# An antibody Fv against a cold-shock protein

The target is a cold-shock protein from Streptomycetaceae, possibly one domain of it, and belongs to a family known for binding single-stranded nucleic acids. The site is an aromatic face on its β-strands, bordered by lysine-bearing loops and a short helix.

Target sequence: MSYDNKAEGQVKWFNSEKGFGFIAQDSEPDKPLPDVFVHYSAIIVEPGKYRELVDGQRVRFLITRGQKGLQAEEVEPLSKPVQGAHHRH

Starting Fv: VH: QVQLQESGPGLVKPSETLSLTCTVSGGSSIGRDDLLGWIRQPPGKGLEWIGSIFGNGITYYNPSLKSRVTISVDTSKNQFSLKMNSMTAADTAVYYCAREDFDIIKGGKFDWVFFIAYWGQGTLVTVSS VL: QSALTQPPSVSGAPGQRVAISCTGSSANIGDGGFVHWYQQLPRTAPKLLIYGSDKRASGVPDRFSGSQSGTSASLVITGLQPEDEADYFCQSDDTSTNSEVFGTGTKVTVL

A model of the two together, with the target as the first chain:
Amino acid sequence: MSYDNKAEGQVKWFNSEKGFGFIAQDSEPDKPLPDVFVHYSAIIVEPGKYRELVDGQRVRFLITRGQKGLQAEEVEPLSKPVQGAHHRH
Amino acid sequence: QVQLQESGPGLVKPSETLSLTCTVSGGSSIGRDDLLGWIRQPPGKGLEWIGSIFGNGITYYNPSLKSRVTISVDTSKNQFSLKMNSMTAADTAVYYCAREDFDIIKGGKFDWVFFIAYWGQGTLVTVSS
Amino acid sequence: QSALTQPPSVSGAPGQRVAISCTGSSANIGDGGFVHWYQQLPRTAPKLLIYGSDKRASGVPDRFSGSQSGTSASLVITGLQPEDEADYFCQSDDTSTNSEVFGTGTKVTVL
Repeated sequence: MSYDNKAEGQVKWFNSEKGFGFIAQDSEPDKPLPDVFVHYSAIIVEPGKYRELVDGQRVRFLITRGQKGLQAEEVEPLSKPVQGAHHRH
Repeated sequence: QVQLQESGPGLVKPSETLSLTCTVSGGSSIGRDDLLGWIRQPPGKGLEWIGSIFGNGITYYNPSLKSRVTISVDTSKNQFSLKMNSMTAADTAVYYCAREDFDIIKGGKFDWVFFIAYWGQGTLVTVSS
Repeated sequence: QSALTQPPSVSGAPGQRVAISCTGSSANIGDGGFVHWYQQLPRTAPKLLIYGSDKRASGVPDRFSGSQSGTSASLVITGLQPEDEADYFCQSDDTSTNSEVFGTGTKVTVL
């Protein structure tokens, strides 16, 4: 398994209370890719950190097939959460 | 409690387009993470899922109907809609709108589940000339 | 996949046990899809009975129970009551089409 097989994208939205959301894959403007479902259990975090994402966060991930279309696994946050990206409580 | 109410014409002519709207009330407004659906039931027969939509617009369709079905949501009006083109007598059915809930669950391959928690009362659509 | 398979009907006397099977495929129940059950009383909309294969919805009596194994699921009604006479539908997600798939339906008759 190599780095070259992972996808990258931005979190489209994530509901921290329910623990799921969708990632918009990076794509060429004329070749849109499907959004990818993400569950909190797939998020790689350091010990003691919450398994959560915020809107607009950059992520790297593997894609599998799930119940609601493409599903992300081994989701690695590539940017720190942006607090000004609209608080969702 | 959450209430769902279908509205639209009860009679549609062959080859025309069915247009139904579901209004959600009595609970939380439609958020981008809410999953909403349309199901139909021909008289005396079983249930057929037509499609579902998240409040942010991500949609899923029954493959056998996909070419003629469009589902949309308007969160500002707390409504979502069904359009089905090229209606025939075989499309005569009771049409239900629905709202799904999400739960964290164990015991299977997946750690979560969506399930239809709330159904509208249904509206009969007859396709006849 | 167009439908999950259920027996068309089952019957029992009051107080008896009836079981309704729901058979799918490797693309839905067999791919770890949970099974939900809906009760439809005459001339009414369906209502949720069981979700996640074995969890009862709020207000559902404990004489209703669900289970899942392999490509199949089962709804069991013990202590059958006259008001249980209804149509029962199973439902699961299909990962190959990302569809919600209903069973063919079972009419429960109380003798």

The structures here are computed, not measured, so read every effect on binding as a prediction.

Binder residues carry HC or LC for heavy or light chain, and unprefixed residues are the target's. Numbering is sequential along each chain. Each step modifies the baseline, the best design so far.

## The R65–L70 stretch and the aromatic face

Step 1 swaps S to V at position 96 and N to F at position 98, both in LC CDR3. The modelled interface is plausibly more stable, and this becomes the baseline. LC S96 only grazes R65, whereas valine makes a backbone hydrogen bond to it. LC position 98 trades hydrogen bonds to the G66 and Q67 backbone for packing on R65, still touching G69. A ring may suit arginine's long side chain, though the swaps share the credit.

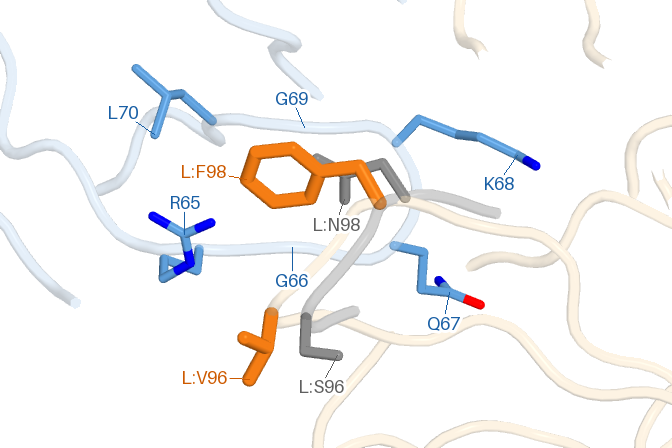
LC N to F at position 98 and S to V at position 96 near R65–L70, with old side chains gray, new ones orange and target residues blue. Only one of the repeated predictions is pictured each time, with dashes for its possible hydrogen bonds; a bond that most other predictions lack is treated as absent in the text.

Step 2 swaps F to L at position 114 in HC CDR3 and V to T at LC position 96. Once these are made, the predicted interaction is severely undermined. No reliable pose emerges. HC F114 normally packs against F20, F37 and K68, a space leucine may fill poorly, but the LC swap could also contribute.

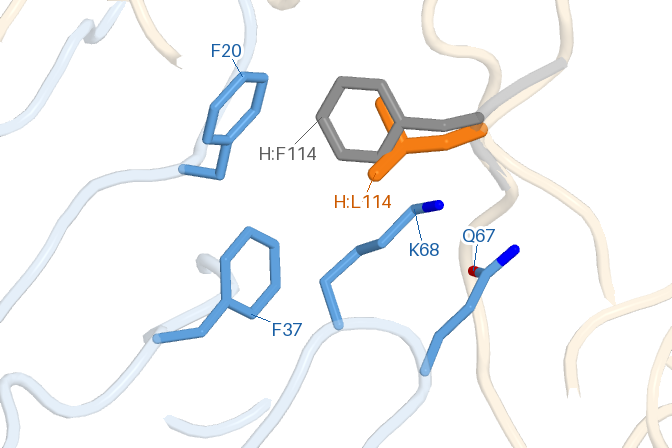
HC F to L at position 114, with F20, F37, Q67 and K68.

Step 3 swaps F to T at position 110 in HC CDR3 and T to H at position 95 in LC CDR3. It would seem that this leaves predicted affinity lower. HC F110 rests on G66 and Q67, while the smaller threonine only brushes Q71. LC H95 keeps the backbone bond to R65 but loses G66, so both swaps uncover this stretch.

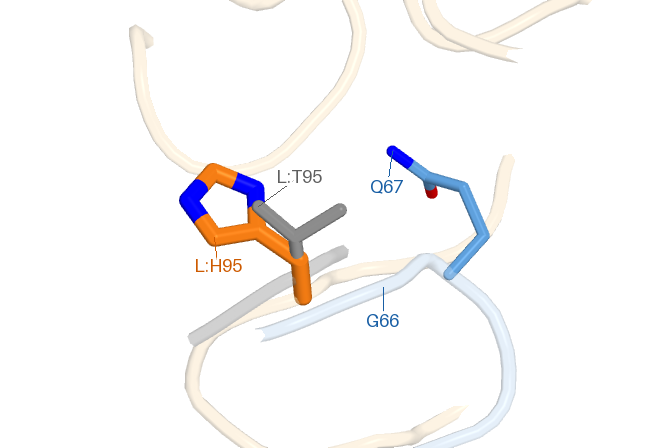
LC T to H at position 95, with G66 and Q67.

Step 4 swaps F to I at position 54 in HC CDR2 and F to I at LC position 98. Bottom line: much poorer predicted binding. The complex cannot be placed with confidence. One ring lay against F20 and F22, the other against R65 and G69. Isoleucine is hydrophobic too, so flat shape may matter at one or both positions.

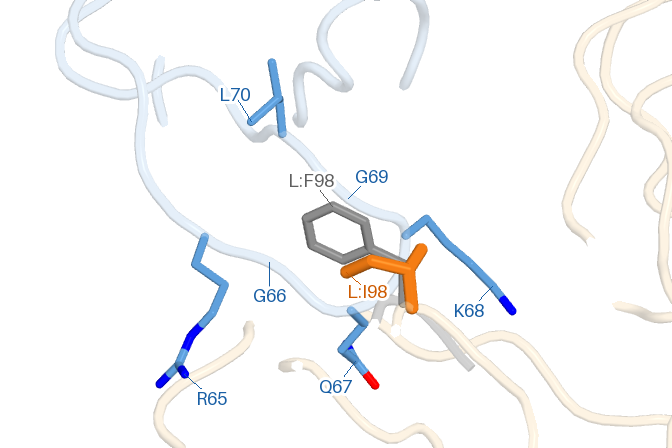
LC F to I at position 98, with R65 through L70.

Step 5 swaps F to K at position 102 in HC CDR3 and E to Q at position 100 in LC CDR3. Predicted affinity is badly compromised. With no dependable pose, we can only infer why: a charge replaces the ring packed on F20, and K68 loses a salt-bridge partner.

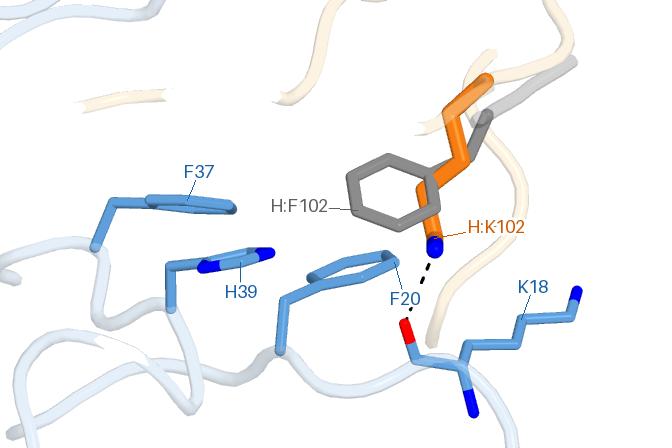
HC F to K at position 102, with K18, F20, F37 and H39.

## Around H39, K18 and K68

Step 6 swaps I to D at position 104 in HC CDR3 and T to I at LC position 95. Per the model, this probably enhances recognition, and it becomes the baseline. HC I104 simply packs on Y40, whereas aspartate hydrogen-bonds to both H39 and Y40, suggesting that this edge welcomes an acceptor. LC I95 keeps threonine's contacts with R65 and G66. Nearby, HC K109 gains backbone bonds to S41 and Q71, and HC F110 shifts toward T64.

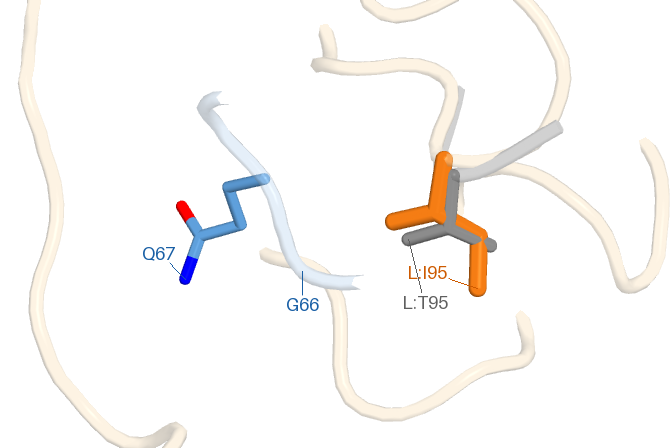
LC T to I at position 95, with G66 and Q67.

Step 7 swaps D to N at position 33 in HC CDR1 and W to F at position 112 in HC CDR3. The modelled interface is plausibly far less stable. Neutral HC N33 still touches W13 and F20 but loses the K18 salt bridge and the N15 hydrogen bond. HC F112 retains F37, H39 and Q67, exchanging K68 for Q71. The lost charge is a reasonable suspect, though this pair alone cannot establish that.

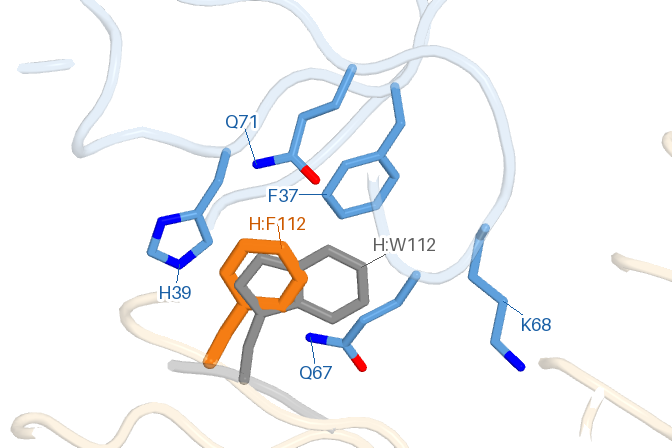
HC W to F at position 112, with F37, H39, Q67, K68 and Q71.

Step 8 swaps F to Y at HC position 114 and I to F at LC position 95. With these made, the predicted interaction is greatly weakened. No trustworthy pose remains. The added hydroxyl may fit poorly by F20 and K68, or the new LC ring may crowd G66.

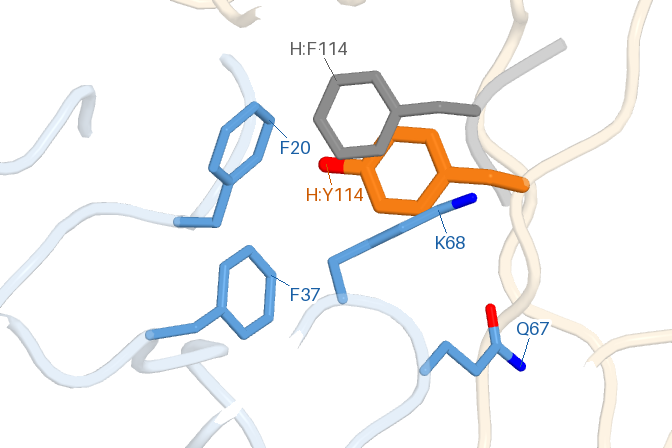
HC F to Y at position 114, with F20, F37, Q67 and K68.

Step 9 swaps L to V at position 35 in HC CDR1 and D to Y at position 93 in LC CDR3. This seems to leave predicted affinity about where it was, and the baseline stays. Valine packs on K68, which leucine hardly reaches here. LC Y93 gives up the K68 salt bridge but hydrogen-bonds to the G66 and G69 backbone. HC E100 now pairs with K68, perhaps compensating.

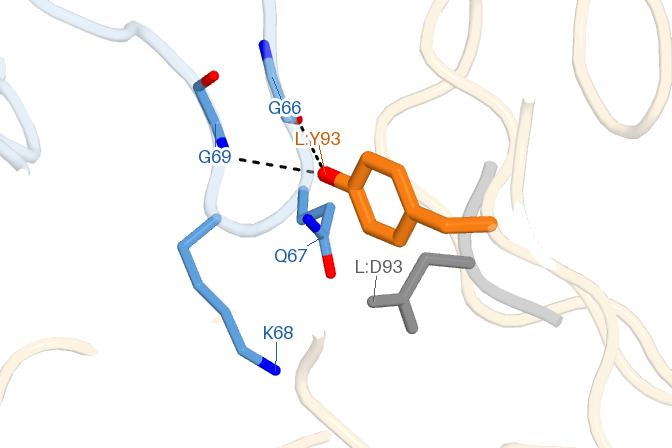
LC D to Y at position 93, with G66 through G69.

Step 10 swaps D to F at HC position 33 and D to F at HC position 104. The upshot is far poorer predicted binding. The model finds no convincing pose. Phenylalanine side chains can supply neither the polar bonds to N15 and K18 nor those to H39 and Y40, and their bulk may add to the cost.

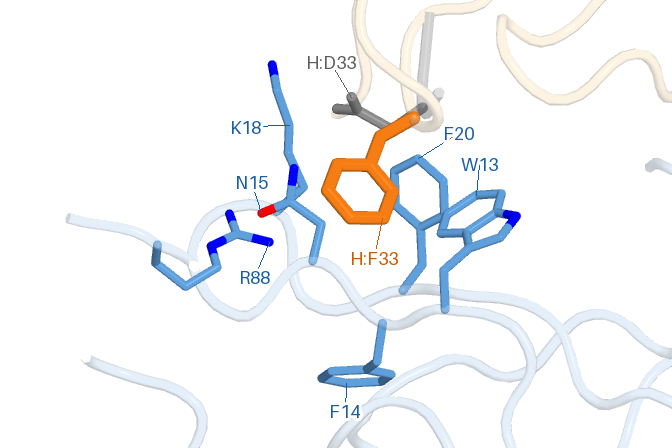
HC D to F at position 33, with W13, F14, N15, K18 and F20.

## W13 and the rim of the site

Step 11 swaps N to S at position 56 and Y to F at position 60, both in HC CDR2. Predicted affinity is improved, and this becomes the baseline. Serine keeps asparagine's packing on W13 and adds a hydrogen bond to it. HC F60 loses the bond to the K68 backbone but still packs on that residue. HC F54 also reaches W13, and LC F98 reaches L70, suggesting a closer overall fit.

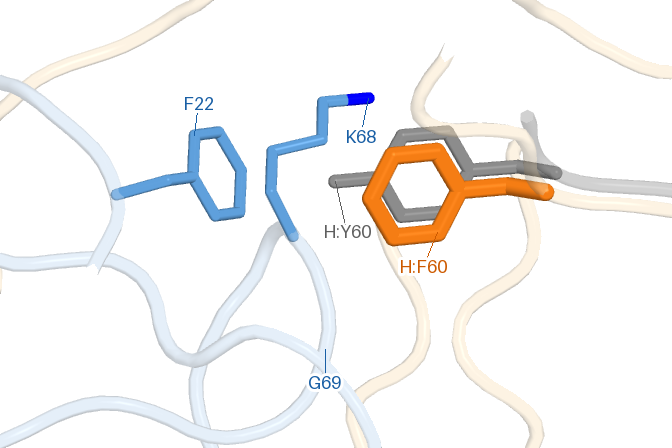
HC Y to F at position 60, with F22, K68 and G69.

Step 12 swaps S to M at HC position 56 and F to Q at HC position 110. Per the model, this probably impairs recognition. Methionine touches K12 and W13 but loses the hydrogen bond. Glutamine makes no lasting contact, whereas HC F110 packs on T64 and Q71 and bonds to Q67 through its backbone. As in step 3, a polar replacement seems to let this position disengage.

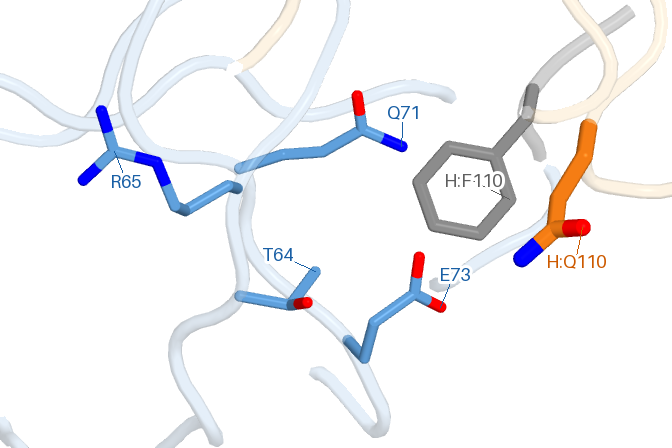
HC F to Q at position 110, with T64, R65, Q71 and E73.

Step 13 swaps I to K at position 58 in HC CDR2 and F to N at LC position 98. The modelled interface is plausibly less stable. Lysine keeps F22 but loses isoleucine's contact with D35, forming no salt bridge despite the opposite charges. LC N98 regains its bonds to the G66 and Q67 backbone while surrendering R65, G69 and L70, which fits a preference for the ring.

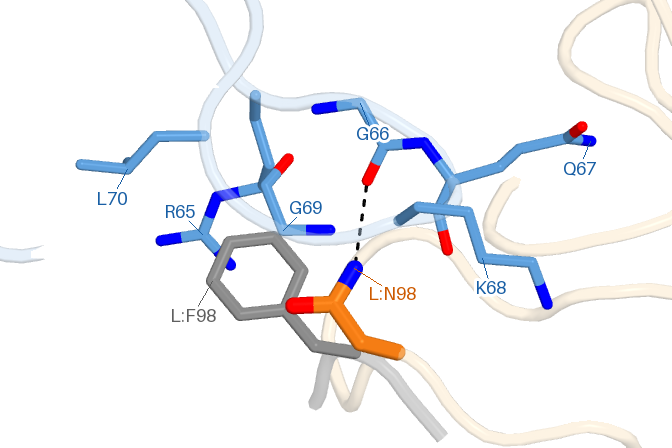
LC F to N at position 98, with R65 through L70.

Step 14 swaps L to W at HC position 35 and D to T at HC position 104. Once these are made, the predicted interaction is undermined. Tryptophan packs on K68 just as leucine does. Threonine merely skims K18, H39 and Y40, and both aspartate's hydrogen bonds and those of HC K109 disappear. Polarity alone may not suffice at this edge.

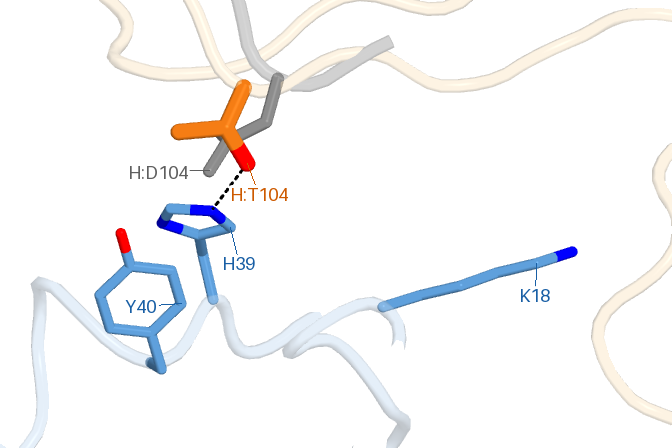
HC D to T at position 104, with K18, H39 and Y40.

Step 15 swaps D to E at HC position 33 and W to F at HC position 112. Predicted affinity appears essentially unchanged, and the baseline stays. Glutamate keeps the N15 hydrogen bond and touches K18, though without the salt bridge. HC F112 again exchanges K68 for Q71. Since that swap is tolerated here, the drop in step 7 probably owes more to HC N33, although the baselines differ.

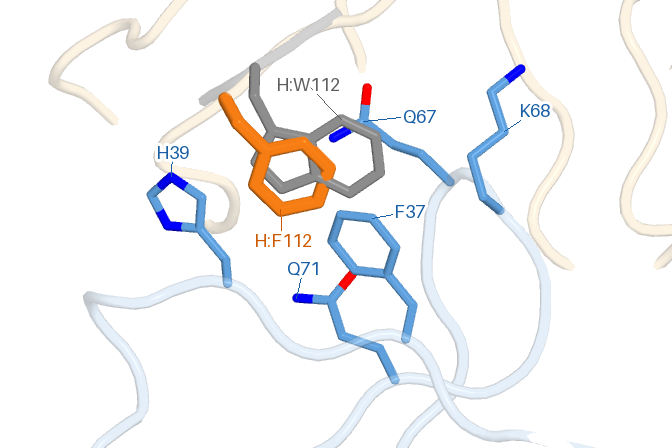
HC W to F at position 112, with F37, H39, Q67, K68 and Q71.

## The whole interface

The best design comes from step 11 and carries the swaps of steps 1, 6 and 11. It has a confident modelled interface and is predicted to bind far better than the start.

Final Fv: VH: QVQLQESGPGLVKPSETLSLTCTVSGGSSIGRDDLLGWIRQPPGKGLEWIGSIFGSGITFYNPSLKSRVTISVDTSKNQFSLKMNSMTAADTAVYYCAREDFDDIKGGKFDWVFFIAYWGQGTLVTVSS VL: QSALTQPPSVSGAPGQRVAISCTGSSANIGDGGFVHWYQQLPRTAPKLLIYGSDKRASGVPDRFSGSQSGTSASLVITGLQPEDEADYFCQSDDIVTFSEVFGTGTKVTVL

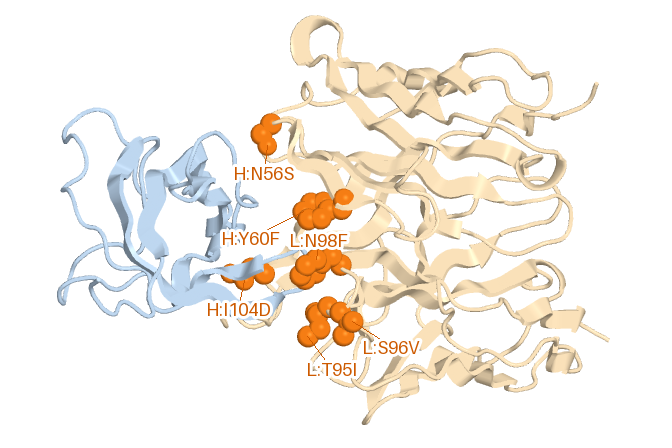
The final complex, with the target pale blue, the binder pale orange and side chains that differ from the start as orange spheres.

Because swaps come in pairs, each preference is an inference. The predictions favor covering W13, F20, F22 and F37 with rings: phenylalanine at HC positions 54, 102 and 114, and tryptophan or phenylalanine at HC position 112. Phenylalanine also suits HC position 110, by T64 and Q71, and LC position 98, by R65 and L70, with branched aliphatic residues at LC positions 95 and 96.

Around that core, they favor an acid at HC position 33 facing N15 and K18, aspartate at HC position 104 for H39 and Y40, serine at HC position 56 for W13, and an acid such as LC E100 beside K68. They disfavor replacing the phenylalanines with aliphatic or polar residues, adding a hydroxyl at HC position 114, putting rings at LC position 95, and removing the charge at HC positions 33 or 104.